The target was a HAD-IIIA family hydrolase from Bradyrhizobium.

Target sequence: MKPVVFFDRDGVLNEDHGYLFEPGKLQWIEGAREAVKTVNDAGYLAFVVTNQSGVARGFYAEPDVEVLHRGMSDELAKVGARIDAFEYCPHHPNAVVAQYRVACVCRKPGPGMLRMLLGRMPSMSREAF

Starting binder sequence: QEERPPGFFLAPPGSRDADRGWFAPLHEFHFNLEEALKILRELREKFPEISPRMAKLFDYAEERLEAEIR

Predicted starting complex, target first:
């Protein structure tokens, strides 16, 4: 069974300047891309799990998050690294945008994003959840 | 040994968006915590020139895994 490393996004991979969604404003934390490559080279899975309440607040949309994640993958590929999957939570119980105003199971520390990612792994025992 | 996934989290301590507590799901998902700690230590050995910023994140993950094992 392949080991897994879960990366938070903001403050782990990229500098956390608040509500990042524009690829041109992405600033990598020193050593973050090398850490991802080290995980890849060890034969481990690399997943990102991130709360993106900016969607709930109406500052940006889910497609903006997805565009940013594709941009991050492109930047990682330049150093031979990859994230095997990204998951994000766009919800918040106090969301300004009504469709995201839910007490969901995916917003960390809730388990939903981890369940989604672990369910995608070959040979992973889903019965453990 | 059980068929539990070995895995760990790299997250900043005390994050604003309630990320502080997400190491708690390790027990809910029945991760193999001893194997996860071993893997974290192996990665640190393979990446000996880790930046000071990443070193702090790895240190936190190690502390949390050790605490959850105890």
């Amino acid at each position: 069974m392949k080991p897994v490393v879960f990366f938070d996004r903001d403050g782990v991979l990229n500098e956390d300047h608040g509500y990042l969604f524009e690829p041109g404003k992405l600033q990598w934390i020193e050593g973050a891309r090398e850490a991802v490559k080290t995980v890849n080279d060890a034969g481990y899975l690399a997943f990102v799990v991130t709360n993106q309440s900016g969607v709930a607040r109406g500052f940006y949309a889910e497609p903006d998050v997805e565009v940013l994640h594709r941009g991050m993958s492109d930047e990682l590929a330049k150093v031979g690294a990859r994230i095997d999957a990204f998951e994000y939570c766009p919800h918040h119980p106090n969301a300004v945008v009504a469709q995201y105003r839910v007490a969901c199971v995916c917003r960390k520390p809730g388990p939903g994003m981890l369940r989604m990612l672990l369910g995608r792994m070959p040979s992973m025992s889903r019965e453990a959840f | 040994q059980e068929e539990r996934p070995p895995g760990f989290f790299l997250a900043p301590p005390g994050s604003r968006d309630a990320d502080r507590g997400w190491f708690a799901p390790l027990h809910e998902f029945h991760f193999n915590l001893e194997e996860a700690l071993k893997i974290l230590r192996e990665l640190r050995e393979k990446f000996p020139e880790i930046s000071p910023r990443m070193a702090k994140l790895f240190d936190y993950a190690e502390e949390r895994l050790e605490a959850e094992i105890r």

All structures and effects on binding described here were computed predictions, not measurements.

The first variant was P6A+G7D+F9Y, in and just before the binder's strand. Binder Pro6 had touched target Pro3 and paired backbones with target Val4, which Gly7 grazed, while Phe9 lay against target Phe6 and Leu114. The combination was predicted to be strongly deleterious. No reliable complex emerged, and no single replacement could be blamed.

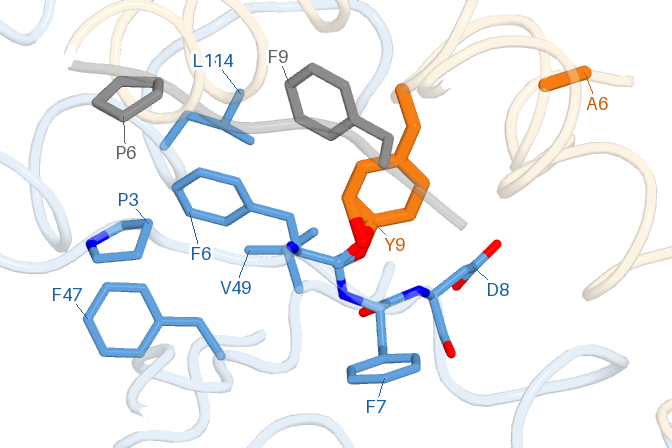
F9Y and P6A near target Pro3, Phe6 and Leu114, with old side chains gray, new ones orange and target residues blue. The close-ups each come from a single predicted structure, whose polar contacts are dashed; a bond that most other predictions lack is treated as absent in the text.

D19S, in helix 1, removed an aspartate that formed a salt bridge with target Lys108 while sitting near the like-charged target Asp8. A strongly deleterious effect was predicted, and the binder's placement became uncertain. The bridge probably outweighed the repulsion.

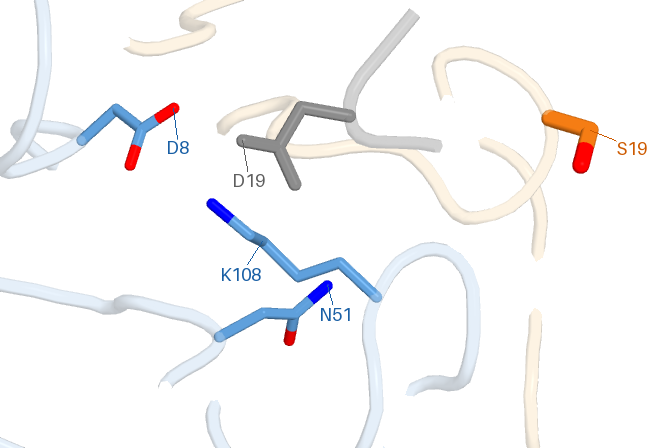
D19S laid onto the earlier pose, near target Asp8 and Lys108.

F9Y+K46I+R53N changed the strand phenylalanine, a helix 2 lysine that brushed target Thr38 and Ala42, and a helix 3 arginine that paired with target Glu15 and touched Ile29. It was predicted to be severely deleterious, leaving no dependable arrangement. F9Y, shared with the first variant, was a suspect but was never tested alone.

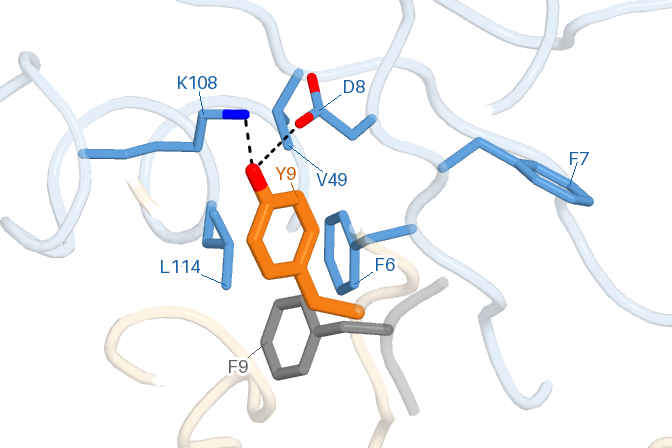
F9Y near target Phe6, Val49 and Leu114.

P5M replaced a loop proline resting on target Met1. The prediction was sharply deleterious, so the starting design remained the incumbent. There were no trustworthy new contacts to explain why.

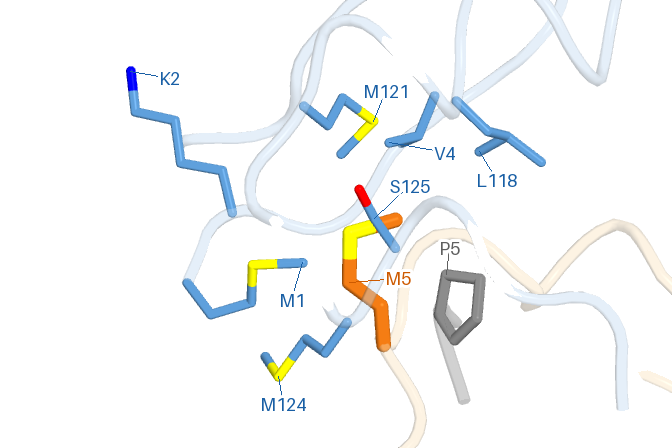
P5M near target Met1, Leu118 and Met121.

In helix 2, I39N replaced an isoleucine lying against target Pro3 and Tyr44. It was predicted to be beneficial and became the incumbent. Binder Asn39 still touched Tyr44 and gained a backbone hydrogen bond to it, while binder Leu26 reached target Phe6. A small repositioning may have contributed.

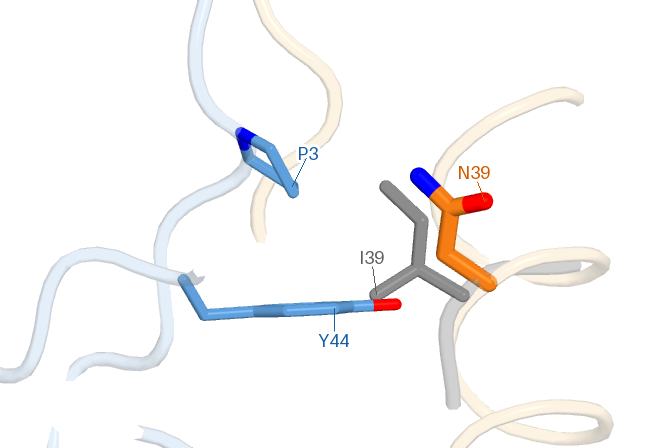
I39N beside target Pro3 and Tyr44.

L40E put a charge on the next helix position, where leucine had only grazed target Tyr44. This was predicted to be highly deleterious, with no credible docking. The faint contact could not explain that, but the leucine may have supported the binder's own fold.

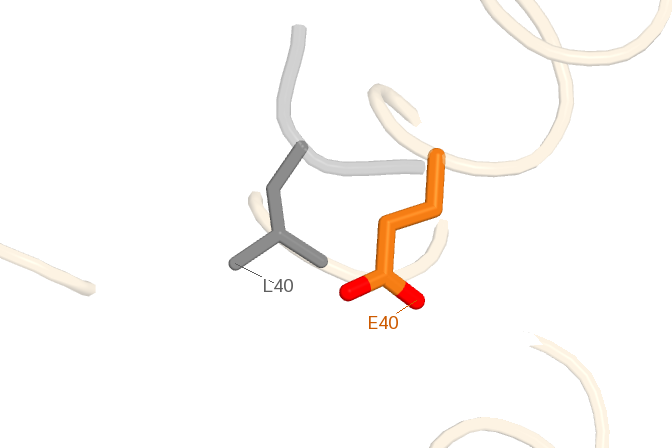
L40E laid onto the earlier pose, with no target residue close enough to draw.

F31I removed a loop ring that touched target Phe6 and Leu118. The predicted effect was neutral, and the incumbent stayed. Binder Ile31 made no lasting target contact, suggesting that the ring's contacts were dispensable.

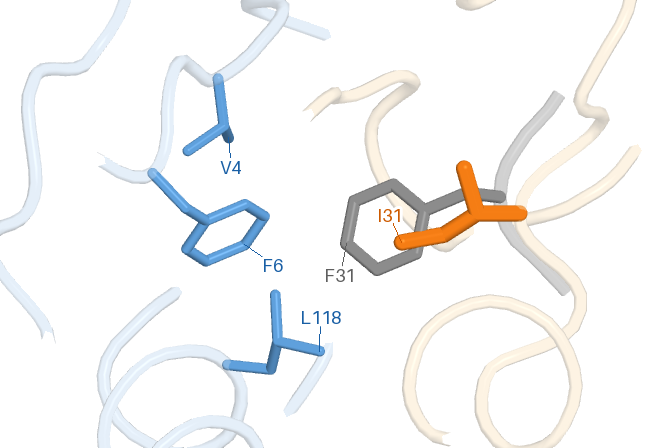
F31I near target Val4, Phe6 and Leu118.

L10V shortened a strand residue that lay against target Val5 and Phe7 and paired backbones with target Phe6 and Asp8. It was predicted to be neutral and was not kept. Valine preserved the pairing and touched target Phe7 and Val12, so either aliphatic side chain apparently served.

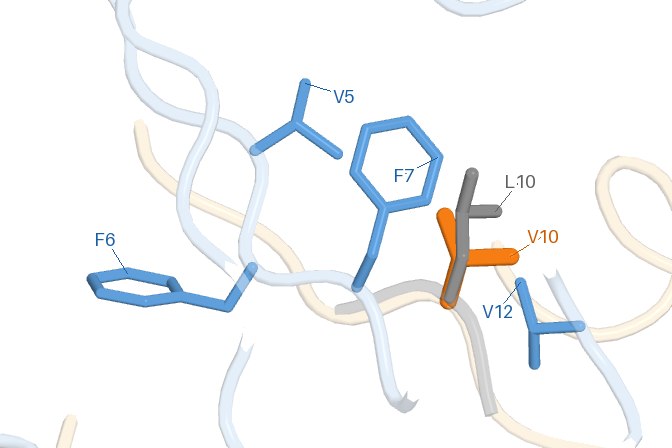
L10V near target Val5, Phe7 and Val12.

F31R put a charged side chain at the loop position facing target Phe6 and Leu118. Predicted to be neutral, it left the incumbent in place. Arginine, like isoleucine, found no stable partner, again implying a tolerant position.

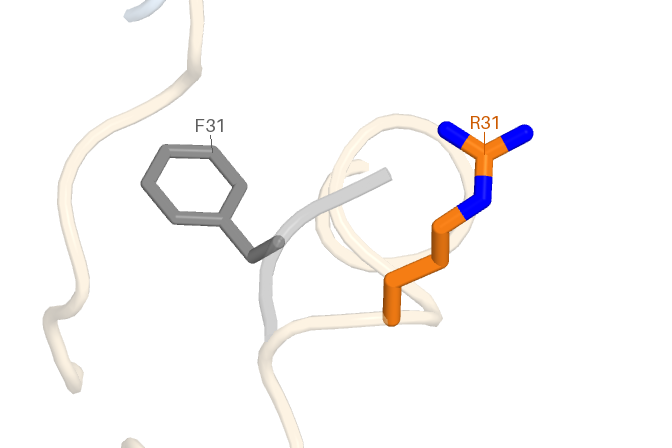
F31R with the old binder laid onto the new pose and no target residue close enough to draw.

L43H replaced the helix 2 leucine nestled among target Thr38, Val39 and Tyr44. The variant was predicted to be strongly deleterious and could not be placed reliably. A polar ring was probably ill suited to this largely nonpolar patch.

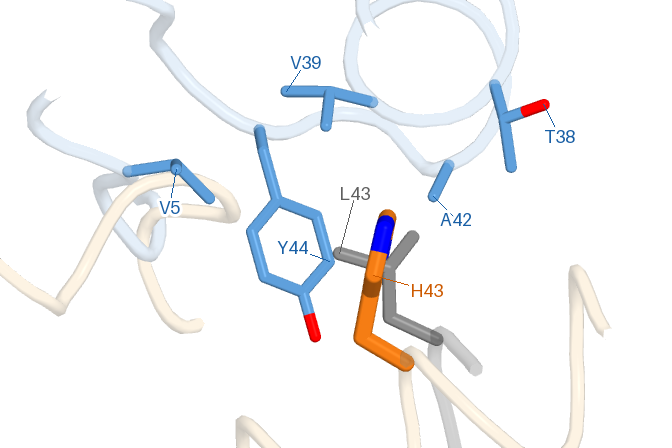
L43H laid onto the earlier pose, near target Thr38, Val39 and Tyr44.

F47M altered the loop after helix 2, where the binder's phenylalanine touched target Ala35 and Thr38. A beneficial effect was predicted, and it joined I39N in the incumbent. Methionine kept the same partners, while binder Leu26 and Phe31 took over target Leu114 from Phe9. Binder Asn39 lost its hydrogen bond, and Glu28 its bridge to target Arg115. The flexible side chain may have let the whole binder settle better.

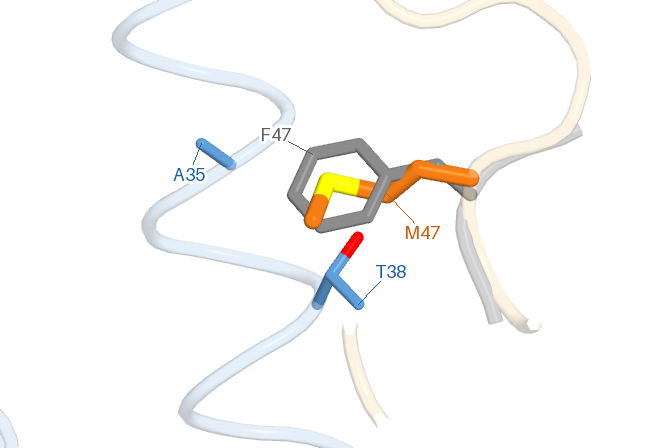
F47M beside target Ala35 and Thr38.

P5I replaced the loop proline, which now touched target Met1 and Met121. It was predicted to be neutral and was dropped. Isoleucine met target Met1 and Leu118. Proline therefore seemed inessential here, although the contacts did not explain why methionine had fared so differently in the starting design.

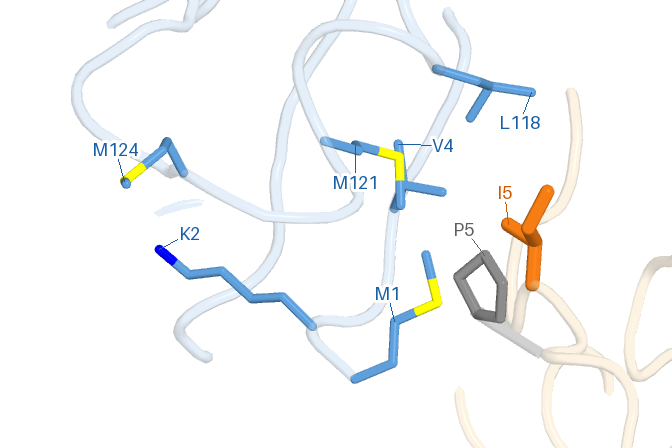
P5I near target Met1, Leu118 and Met121.

F9K+P25R+L26V spanned the strand and helix 1. Binder Phe9 had contacted target Phe6, Asp8, Val49 and Lys108; Pro25 had skimmed target Pro109, Pro111 and Leu114; and Leu26 had touched target Phe6 and Leu114. The set was predicted to be severely deleterious, with no convincing complex. Burying lysine near target Lys108 was a plausible cause, though it was not isolated.

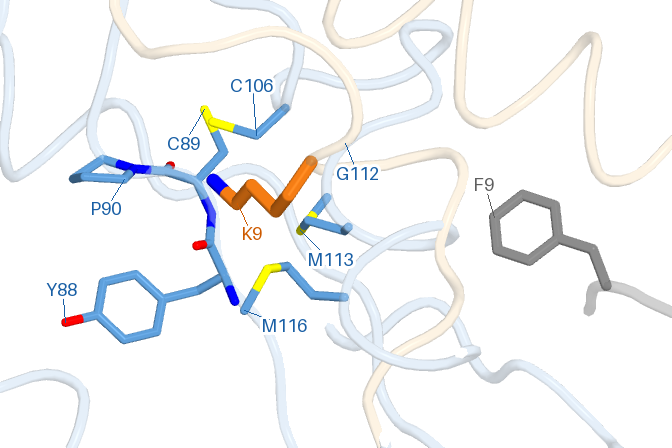
F9K laid onto the earlier pose, with target Tyr88, Cys106 and Met113 among the residues drawn.

P25T changed only the helix 1 proline that skimmed target Pro109, Pro111 and Leu114. This replacement was predicted to be beneficial and was carried forward. Threonine hydrogen-bonded to the Pro109 backbone and rested on Pro111. Unlike proline, it can donate a hydrogen bond, which probably accounted for the gain.

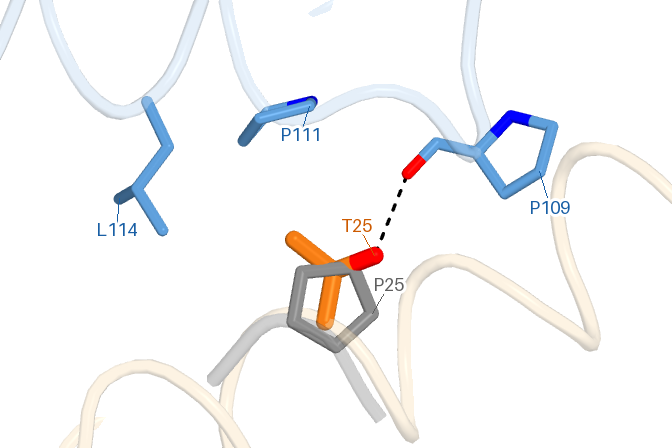
P25T near target Pro109, Pro111 and Leu114.

L26G stripped away the helix 1 side chain that touched target Phe6 and Leu114. It was predicted to be deleterious. Glycine held no persistent contact, and binder Asp19 lost its bridge to target Lys108. Lost nonpolar packing and a floppier helix were both likely costs.

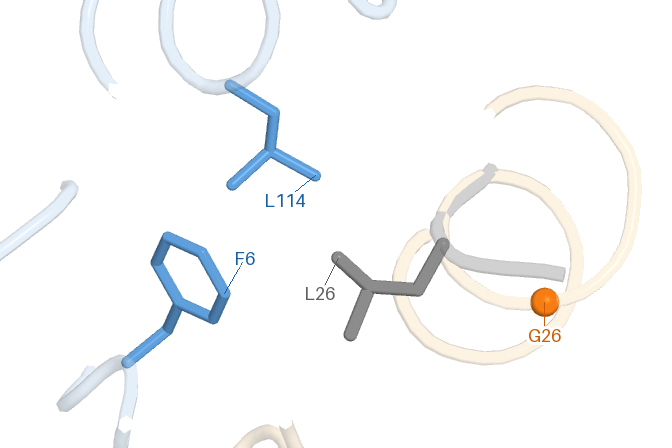
L26G beside target Phe6 and Leu114.

G7A+W22Y+F29E altered the strand and helix 1 together. Binder Gly7 had grazed target Val4. Trp22 had touched target Phe6, Val49, Lys108, Pro109 and Leu114 and hydrogen-bonded to the Gly110 backbone, while binder Phe29 had covered target Pro111, Leu114, Arg115 and Leu118. Predicted to be beneficial, the combination became the incumbent. Ala7 reached target Val4 and Phe6, Tyr22 kept the old partners except target Phe6 and Gly110, and Glu29 touched target Pro111 and formed a salt bridge with Arg115. Closer strand packing and charge pairing may both have helped, but the credit could not be divided.

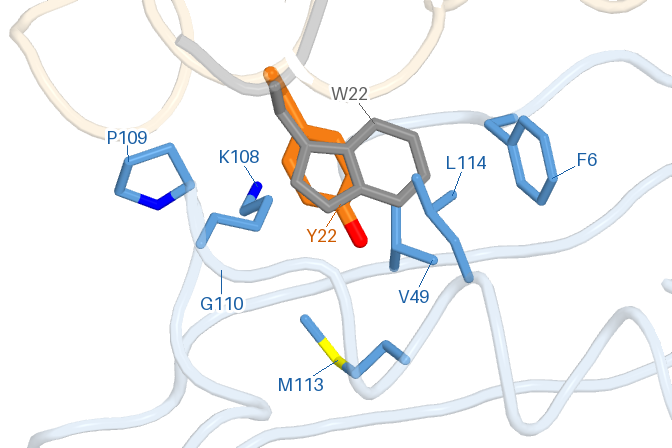
W22Y among target Val49, Lys108, Pro109 and Leu114.

E3D+R4K+L43V changed loop residues touching target Met1 and Leu118, respectively, along with the leucine on target Thr38, Val39 and Tyr44. The net prediction was neutral, and the incumbent stood. Asp3 nearly lost its contact, Lys4 kept its own, and Val43 retained only Tyr44. A hydrogen bond from binder Glu42 to that tyrosine may have compensated.

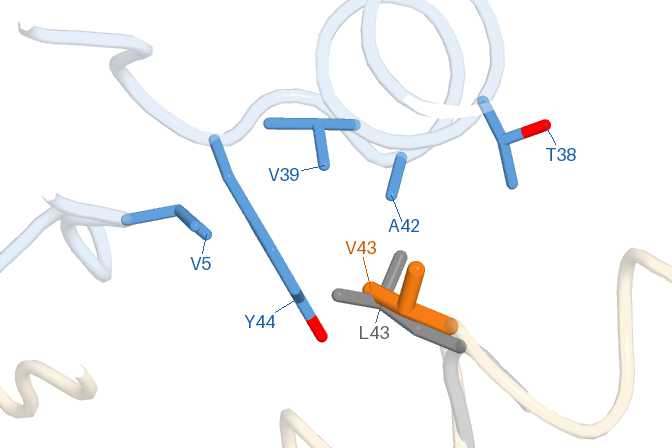
L43V near target Thr38, Val39 and Tyr44.

P12A+L43I+R53S replaced a loop proline on target Gly11 and Val12, the same leucine, and the arginine paired with target Glu15. It was predicted to be neutral and was not adopted. Ile43 kept leucine's partners, whereas Ala12 and Ser53 scarcely reached the target. The salt bridge seemed expendable, unless new contacts from binder Glu42 and Lys46 masked its loss.

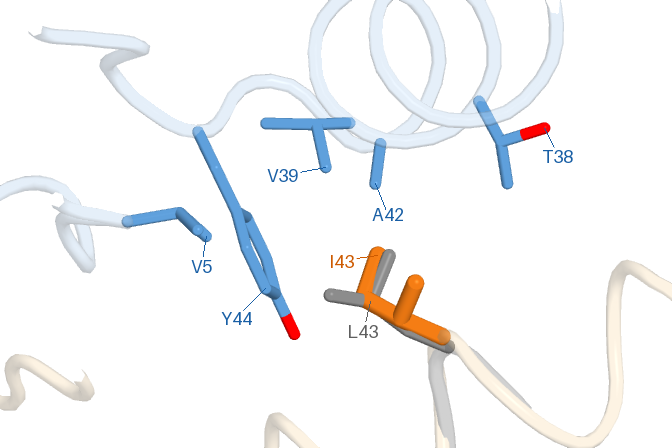
L43I near target Thr38, Val39 and Tyr44.

R53K exchanged the helix 3 arginine that bridged to target Glu15 and touched Ile29. A neutral effect was predicted, and arginine stayed. Lysine reproduced both interactions, presumably because it also carries a positive charge on a long chain.

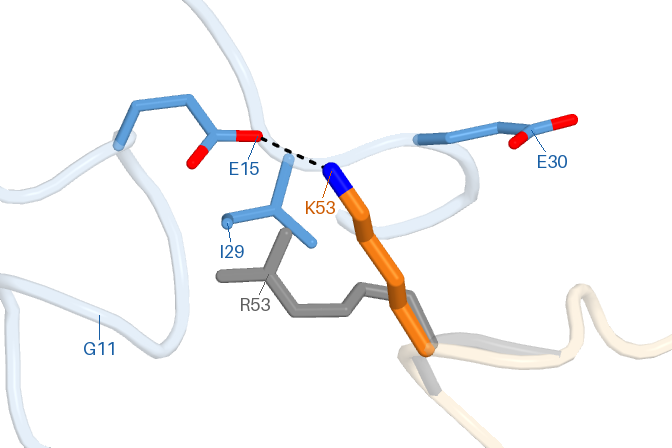
R53K near target Glu15 and Ile29.

The best design carried G7A+W22Y+P25T+F29E+I39N+F47M, a set predicted to be strongly beneficial relative to the start.

Final binder sequence: QEERPPAFFLAPPGSRDADRGYFATLHEEHFNLEEALKNLRELREKMPEISPRMAKLFDYAEERLEAEIR

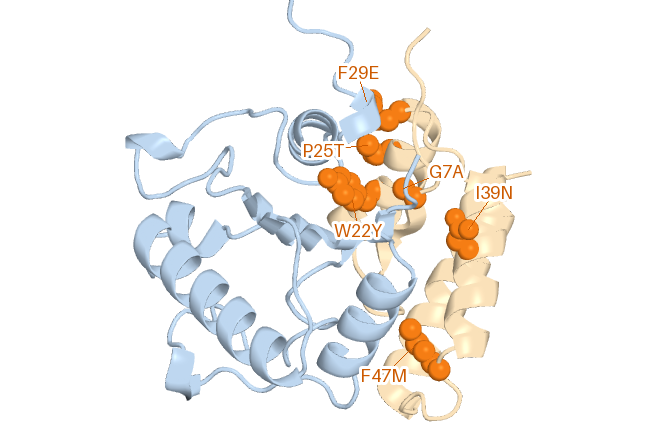
The whole final complex, with the target pale blue, the binder pale orange and side chains that differ from the start as orange spheres.

Overall, the predictions favored a binder whose residues 6 to 10 paired backbones with target Val4, Phe6 and Asp8, with a small residue at 7, phenylalanine at 9 and an aliphatic residue at 10. On helix 1 they favored Asp19 opposite target Lys108, a hydrogen-bond donor at 25 for the backbone of target Pro109, and leucine at 26 against target Phe6 and Leu114. Binder Tyr22 and Glu29, the latter facing target Arg115, were favored only as a group with Ala7. Around target Ala35 to Tyr44, the preferred binder residues were Asn39, an aliphatic side chain at 43 and Met47, while positions 31 and 53 allowed some latitude.

The predictions disfavored serine at binder position 19, glycine at 26, glutamate at 40, histidine at 43 and methionine at 5, as well as every combination tried that put a more polar or charged side chain into the strand.